# Minibinder substitutions against bifunctional epoxide hydrolase 2

The target was bifunctional epoxide hydrolase 2 from Fagales, possibly a single domain of it.

Target: MEKIQHSHVEVRGLKLHVAQIGSGDKVVVFLHGFPEIWYTWRHQLIAVANAGYRAIAFDFRGYGLSDQPPEPEKANFNDLVDDVVGLLDSLGINKVVLATKISSPLDLHTA

Starting binder: RLFLEFIFMIEVDRSKPSSVSDDEIRKMMREMMKKMGKEQGISEDEVEEMFKQYAGPDSSFYKQFMFMFDIMKRLAQ

Predicted structure:
């Protein structure tokens, strides 16, 4: 049974913690919400790997086991976008499925 | 308050440059909200009204949705 593997990848001057499992040319990268970390994806990583994909999650800058940015108060949305691009560059990934959780904006009251 | 979570996925192929217009992105966002509303028992008229509220730059839903497309656009230059 394959286990989730952990490493750090240098991206734009920061070491980002990466969790991955599975192999092959079909890659899924999971993007955690805030203040979550890679661990939110632990079950999906395994399920996607069992389906024959290379499954990857990572901790965004300032979260989990990734480096803190030098001026966290100046962090912006574009830094997060650039980090995902940089991570894919560093891992040599050109074709990928990006996955994230989106909370419904609609008010849910169970009947 | 209980909120339903959805896994949103987009496929990106950097070897195939693409141009996704803002209109296409808004259409995708509207269709996602319709699907969420249907699963929550909310009429399409009510979903359309809520789309006006949540499809703007101040909403968390809009920001999460656009984050994925910003990455896609950057990768598919």
């Amino acid at each position: 049974m394959e286990k989730i593997q952990h490493s750090h990848v240098e991206v734009r001057g920061l070491k980002l913690h990466v969790a991955q499992i599975g192999s092959g040319d079909k890659v899924v990268v999971f993007l955690h919400g805030f203040p979550e970390i890679w661990y939110t994806w632990r079950h999906q990583l395994i399920a996607v790997a069992n389906a024959g994909y290379r499954a990857i999650a990572f901790d965004f800058r300032g979260y989990g086991l990734s480096d803190q940015p030098p001026e966290p108060e100046k962090a912006n949305f574009n830094d997060l976008v650039d980090d995902v691009v940089g991570l894919l560059d560093s891992l040599g990934i050109n074709k990928v499925v990006l996955a994230t959780k989106i909370s419904s904006p609609l008010d849910l009251h169970t009947a | 308050r209980l909120f339903l979570e959805f896994i949103f996925m987009i496929e990106v192929d950097r070897s195939k440059p693409s141009s996704v217009s803002d209109d296409e992105i808004r259409k995708m966002m509207r269709e996602m909200m319709k699907k969420m509303g249907k699963e929550q028992g909310i009429s399409e008229d009510e979903v359309e009204e809520m789309f006006k509220q949540y499809a703007g730059p101040d909403s968390s839903f809009y920001k999460q949705f656009m984050f994925m497309f910003d990455i896609m656009k950057r990768l598919a230059q």

All structures and binding effects were computed, and none was tested experimentally.

## E11A, V47K and M68S

The first mutant, E to A at position 11, V to K at position 47 and M to S at position 68, was predicted to bind worse than the starting binder, the initial reference. On binder strand 1, A11 only grazed target V97. On helix 3, S68 lost most of methionine's packing against target L98, A99 and T100. Reduced nonpolar contact was a plausible cause.

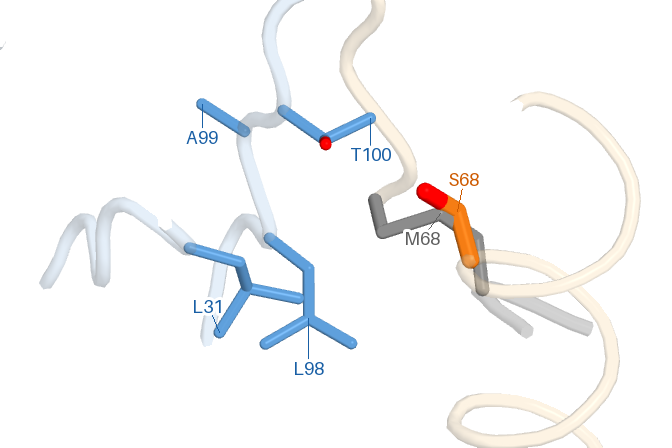
M68S beside target L31, L98, A99 and T100, with the old side chain gray, the new one orange and target residues blue. These views use one predicted model apiece and draw its polar contacts as dashes; the description keeps to bonds found in a majority of the models.

## R14D

R to D at position 14 was predicted to be harmful. This loop residue kept its backbone hydrogen bond to target N94 but lost its salt bridge to target D89, which aspartate might instead repel.

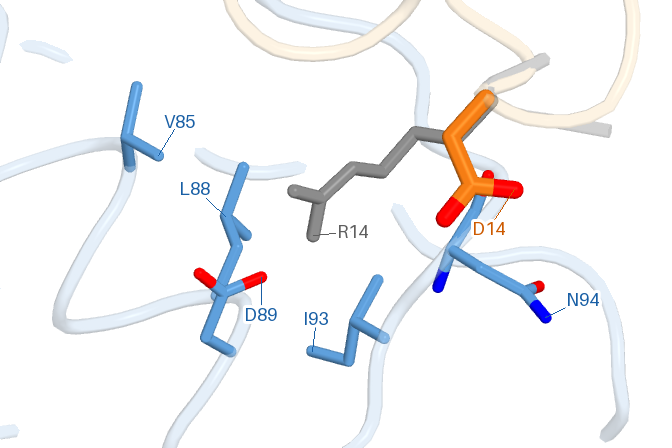
R14D near target D89 and N94.

## R74P

The calculation strongly disfavored R to P at position 74. The salt bridge to target D82 disappeared, and proline, which lacks a backbone amide hydrogen, probably also strained helix 3.

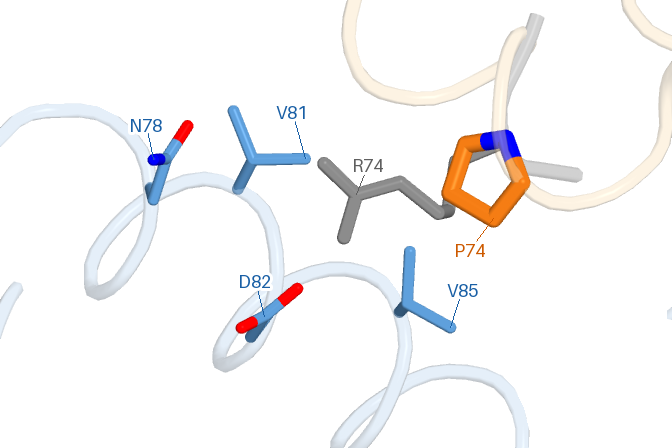
R74P beside target V81, D82 and V85.

## M33K, M36E and M68I

Together, M to K at position 33, M to E at position 36 and M to I at position 68 were predicted to destabilize the complex. On helix 1, K33 hydrogen-bonded to target S104 while position 36 lost its packing there. I68 still reached target L98 and T100, so the new charges may have been responsible.

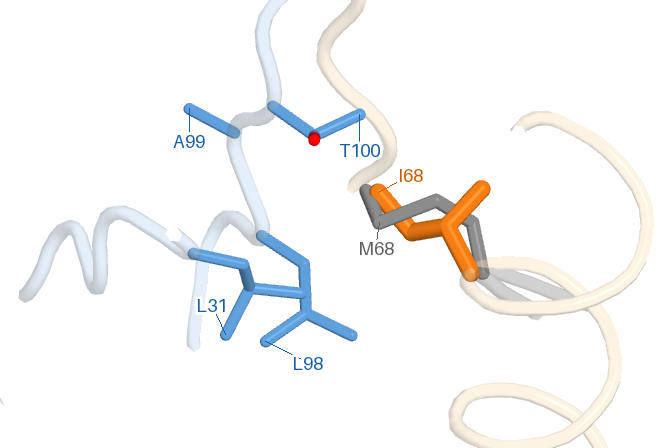
M68I among target L31, L98, A99 and T100.

## F67Q

F to Q at position 67 was expected to give a weaker binder. The helix 3 ring had nestled among target F60, F77, L80 and V81, whereas glutamine retained only F77. A polar amide likely suited this hydrophobic patch poorly.

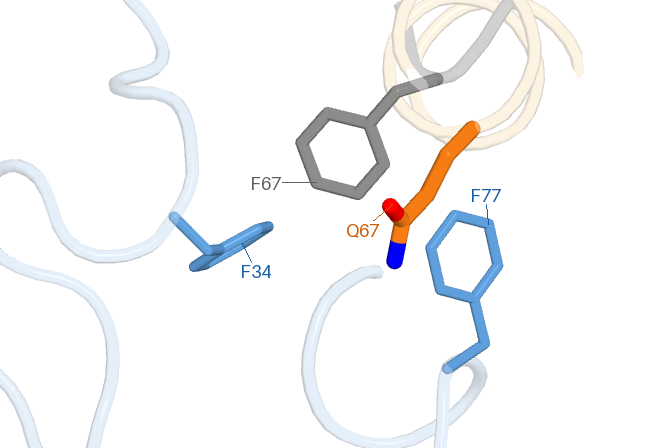
F67Q near target F34 and F77, with the old binder overlaid on the new pose.

## R74W

R to W at position 74 was predicted to be harmful. Tryptophan lay against target V81 and V85, but this apparently did not repay the lost salt bridge to target D82.

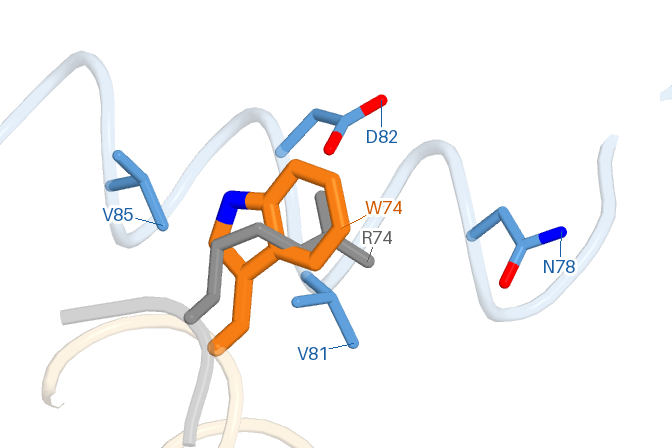
R74W beside target V81, D82 and V85.

## I71V

I to V at position 71 was predicted to be harmless, with no clear gain, and was not kept. The smaller helix 3 side chain still met target V81, V84 and L98, suggesting that isoleucine's extra carbon was dispensable.

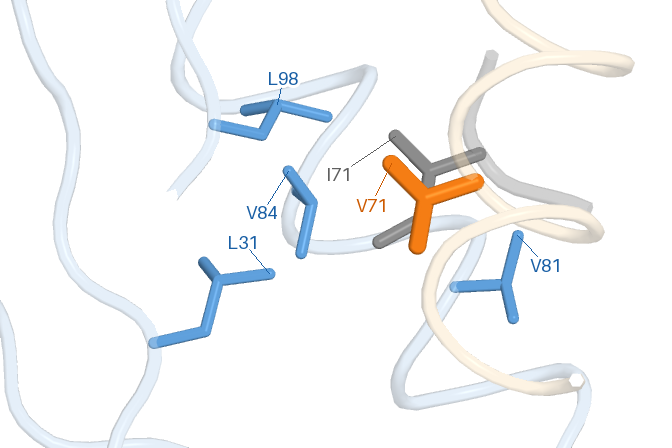
I71V among target V81, V84 and L98.

## F67M, M68L and I71F

The calculation disfavored combining F to M at position 67, M to L at position 68 and I to F at position 71. F71 extended to target L31, F60 and L80, but M67 made no lasting target contact and L68 missed target A99. The new ring apparently could not compensate.

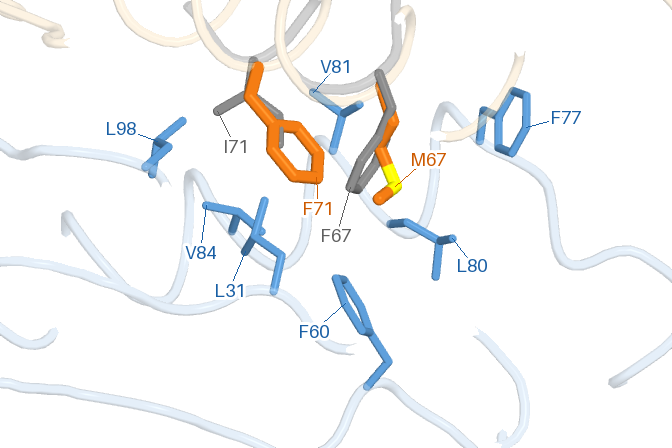
I71F and F67M near target F60, F77, L80 and V81.

## L4I, E5M and L75I

A mutant with L to I at position 4, E to M at position 5 and L to I at position 75 was predicted to bind about as well as the reference, which was retained. M5 removed a negative charge near target E36 and rested on target K101 through S103. I4 added packing against target S104 and L108, and I75 kept target V85 and L88. The contacts did not explain the absence of a gain.

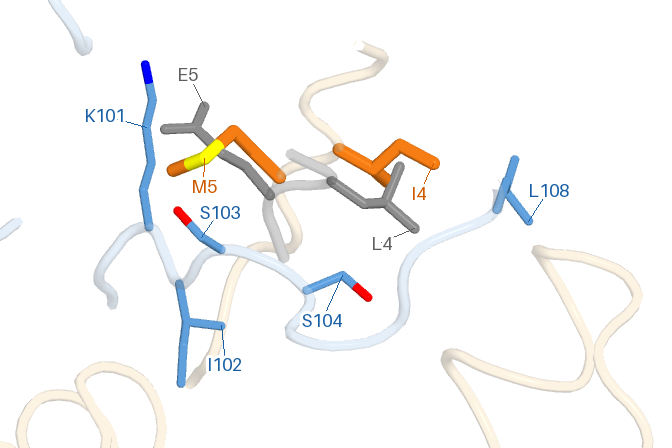
L4I and E5M near target K101, S103, S104 and L108.

## R1Y, I7R and D13E

R to Y at position 1, I to R at position 7 and D to E at position 13 were jointly predicted to be harmful. The binder's first residue traded a salt bridge to target D107 for contact with target P105, and strand position 7 lost its packing against target W41. Either loss could have mattered; E13 stayed against target K95.

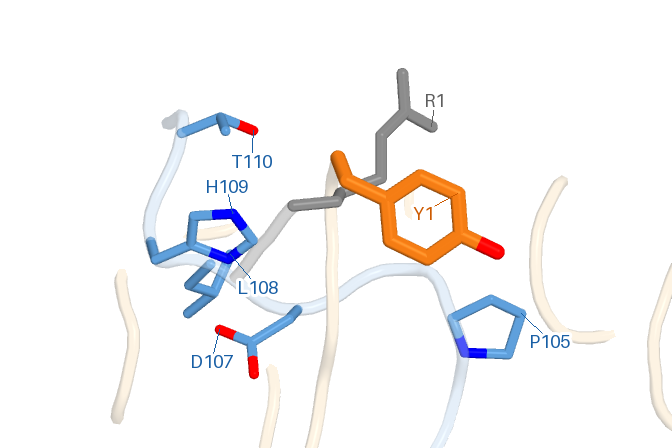
R1Y near target P105 and D107.

## M68E

M to E at position 68 was predicted to destabilize the complex severely. Glutamate hydrogen-bonded to the backbone of target T100 but gave up target L98 and A99. Placing a charge in such nonpolar surroundings was probably costly.

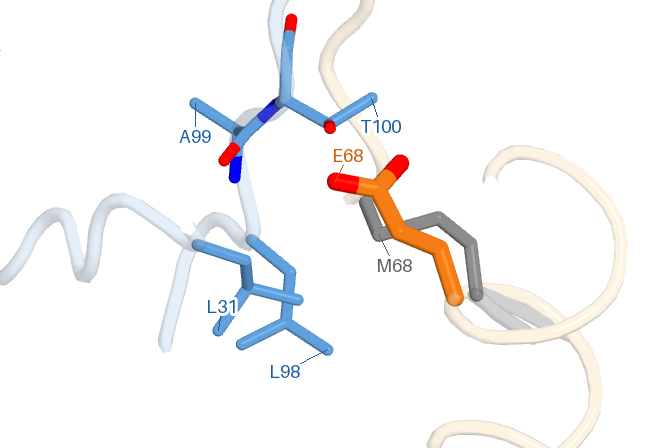
M68E among target L31, L98, A99 and T100.

## F8M, D13T and R74H

A weaker binder was expected from F to M at position 8, D to T at position 13 and R to H at position 74. On the strand, M8 preserved contact with target T100 and I102, while T13 only brushed target K95. H74 lost the salt bridge to target D82, a likely contributor given the earlier substitutions there.

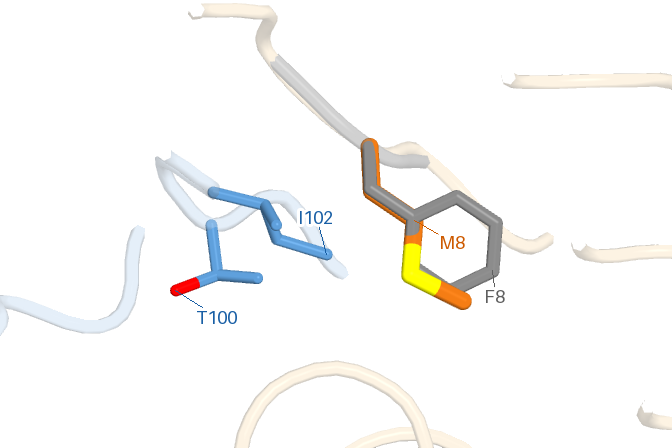
F8M beside target T100 and I102.

## F61M, M68I and I71V

The calculation favored combining F to M at position 61, M to I at position 68 and I to V at position 71, and this mutant became the reference. On helix 3, M61 kept target I102 and exchanged target P105 for S103 and S104. I68 and V71 retained their predecessors' partners. The hydrophobic face may have fitted better, but the gain could not be assigned to one substitution; V71 alone had been neutral.

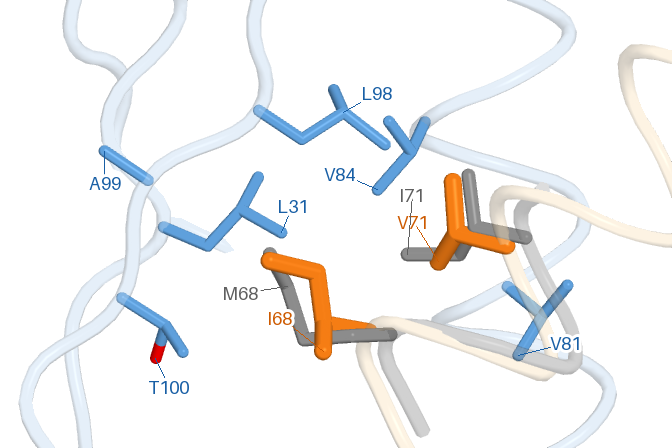
M68I and I71V near target V81, V84, L98 and T100.

## I10M, R14T and Y54K

With I to M at position 10, R to T at position 14 and Y to K at position 54, the mutant was predicted to bind worse than the new reference. M10 kept its backbone bond to target L98, but T14 lost the salt bridge to target D89. On helix 2, K54 replaced packing against target S104 and P105 with a hydrogen bond to S104. Both losses plausibly contributed.

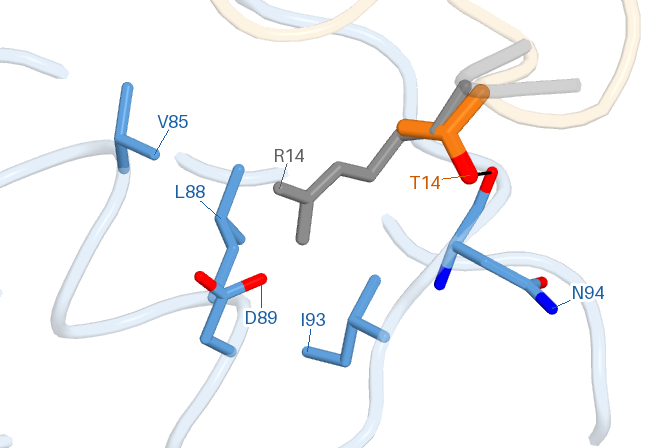
R14T near target D89 and N94.

## E5R

E to R at position 5 was predicted to be helpful and joined the reference. Glutamate had touched target K101 and S103, and arginine kept only S103, so packing did not explain the gain. Charge may have mattered, since E5 lay near target E36 in the starting model, although the earlier mutant containing uncharged M5 had shown no benefit.

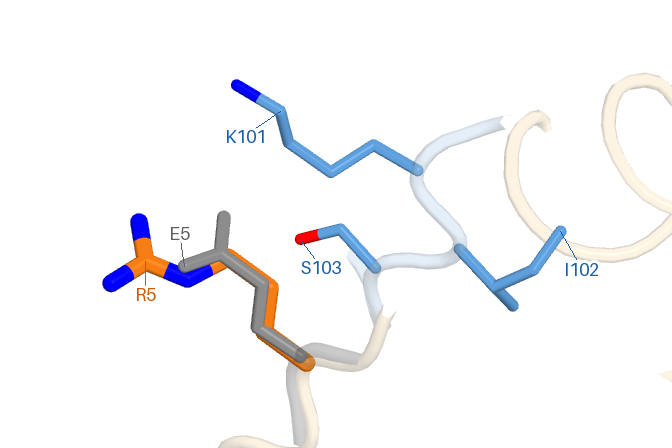
E5R beside target K101, I102 and S103.

## L2M, F8Y and E46Q

L to M at position 2, F to Y at position 8 and E to Q at position 46 were together predicted to destabilize the complex. Loop residue M2 gained a backbone bond to target L106, which Q46 only skimmed. Y8 lost packing against target I102, and binder F3 against target L106, so rearrangement near the binder's N-terminus may have contributed.

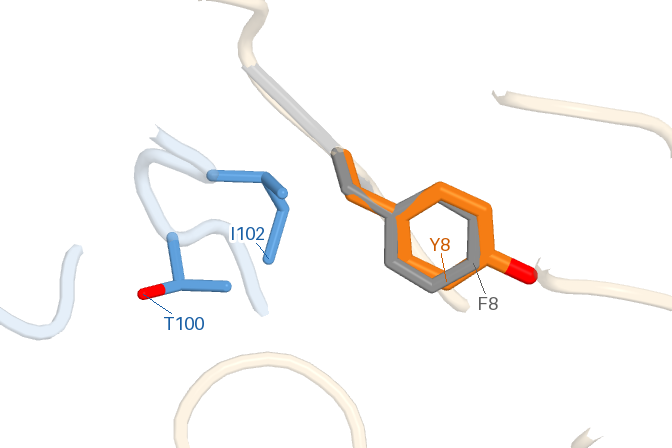
F8Y beside target T100 and I102.

## F6L

F to L at position 6 was expected to give a much weaker binder. The strand kept its backbone bond to target I102, but leucine no longer packed against that residue. The broad aromatic ring probably supported the strand pairing.

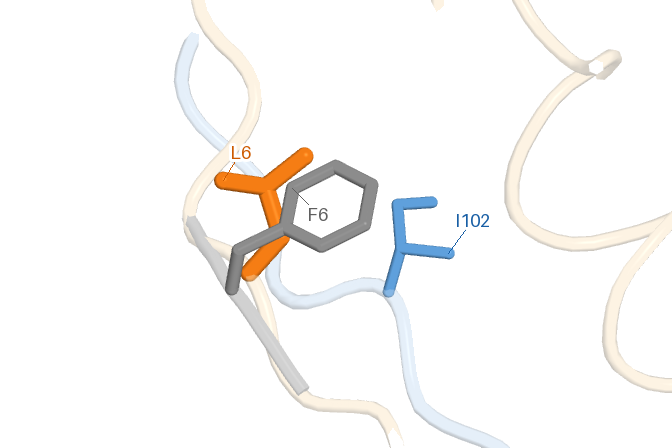
F6L beside target I102.

## F8Y

Alone, F to Y at position 8 was predicted to be harmless but no better, and was not kept. Tyrosine held the backbone bond to target T100 and again lost packing against target I102. This suggested that the earlier penalty depended on the accompanying substitutions at positions 2 or 46.

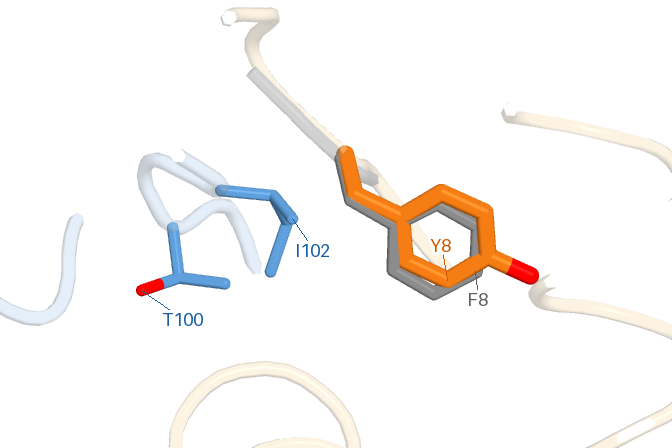
F8Y beside target T100 and I102.

## Final design and what the predictions favored

The best design carried E to R at position 5, F to M at position 61, M to I at position 68 and I to V at position 71. It was predicted to bind far better than the starting binder, with a confidently modeled interface.

Final binder: RLFLRFIFMIEVDRSKPSSVSDDEIRKMMREMMKKMGKEQGISEDEVEEMFKQYAGPDSSMYKQFMFIFDVMKRLAQ

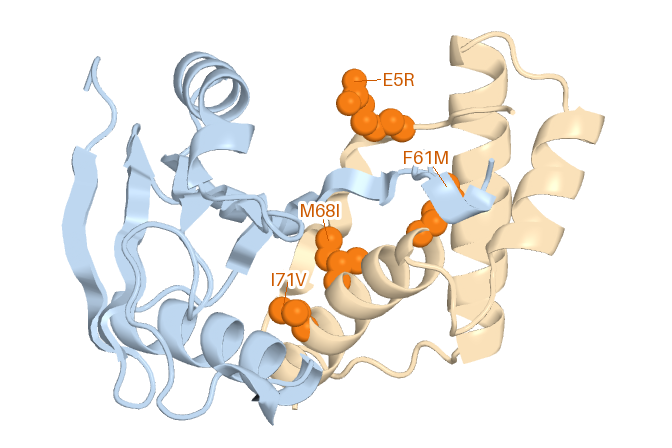
The final complex, with the target pale blue, the binder pale orange and side chains differing from the start as orange spheres.

The predictions favored backbone pairing of binder residues 4 to 14 along target S104 to N94, with phenylalanine at position 6 and arginine at position 5; position 8 tolerated tyrosine. On helix 3, they favored a nonpolar face: an aromatic ring at position 67 against target F60, F77, L80 and V81, together with M61, I68 and V71. Arginines at binder positions 14 and 74 complemented target D89 and D82. The calculation disfavored breaking those salt bridges, replacing the ring at position 6 with leucine, putting polar or charged side chains at positions 67 and 68, and introducing proline at position 74.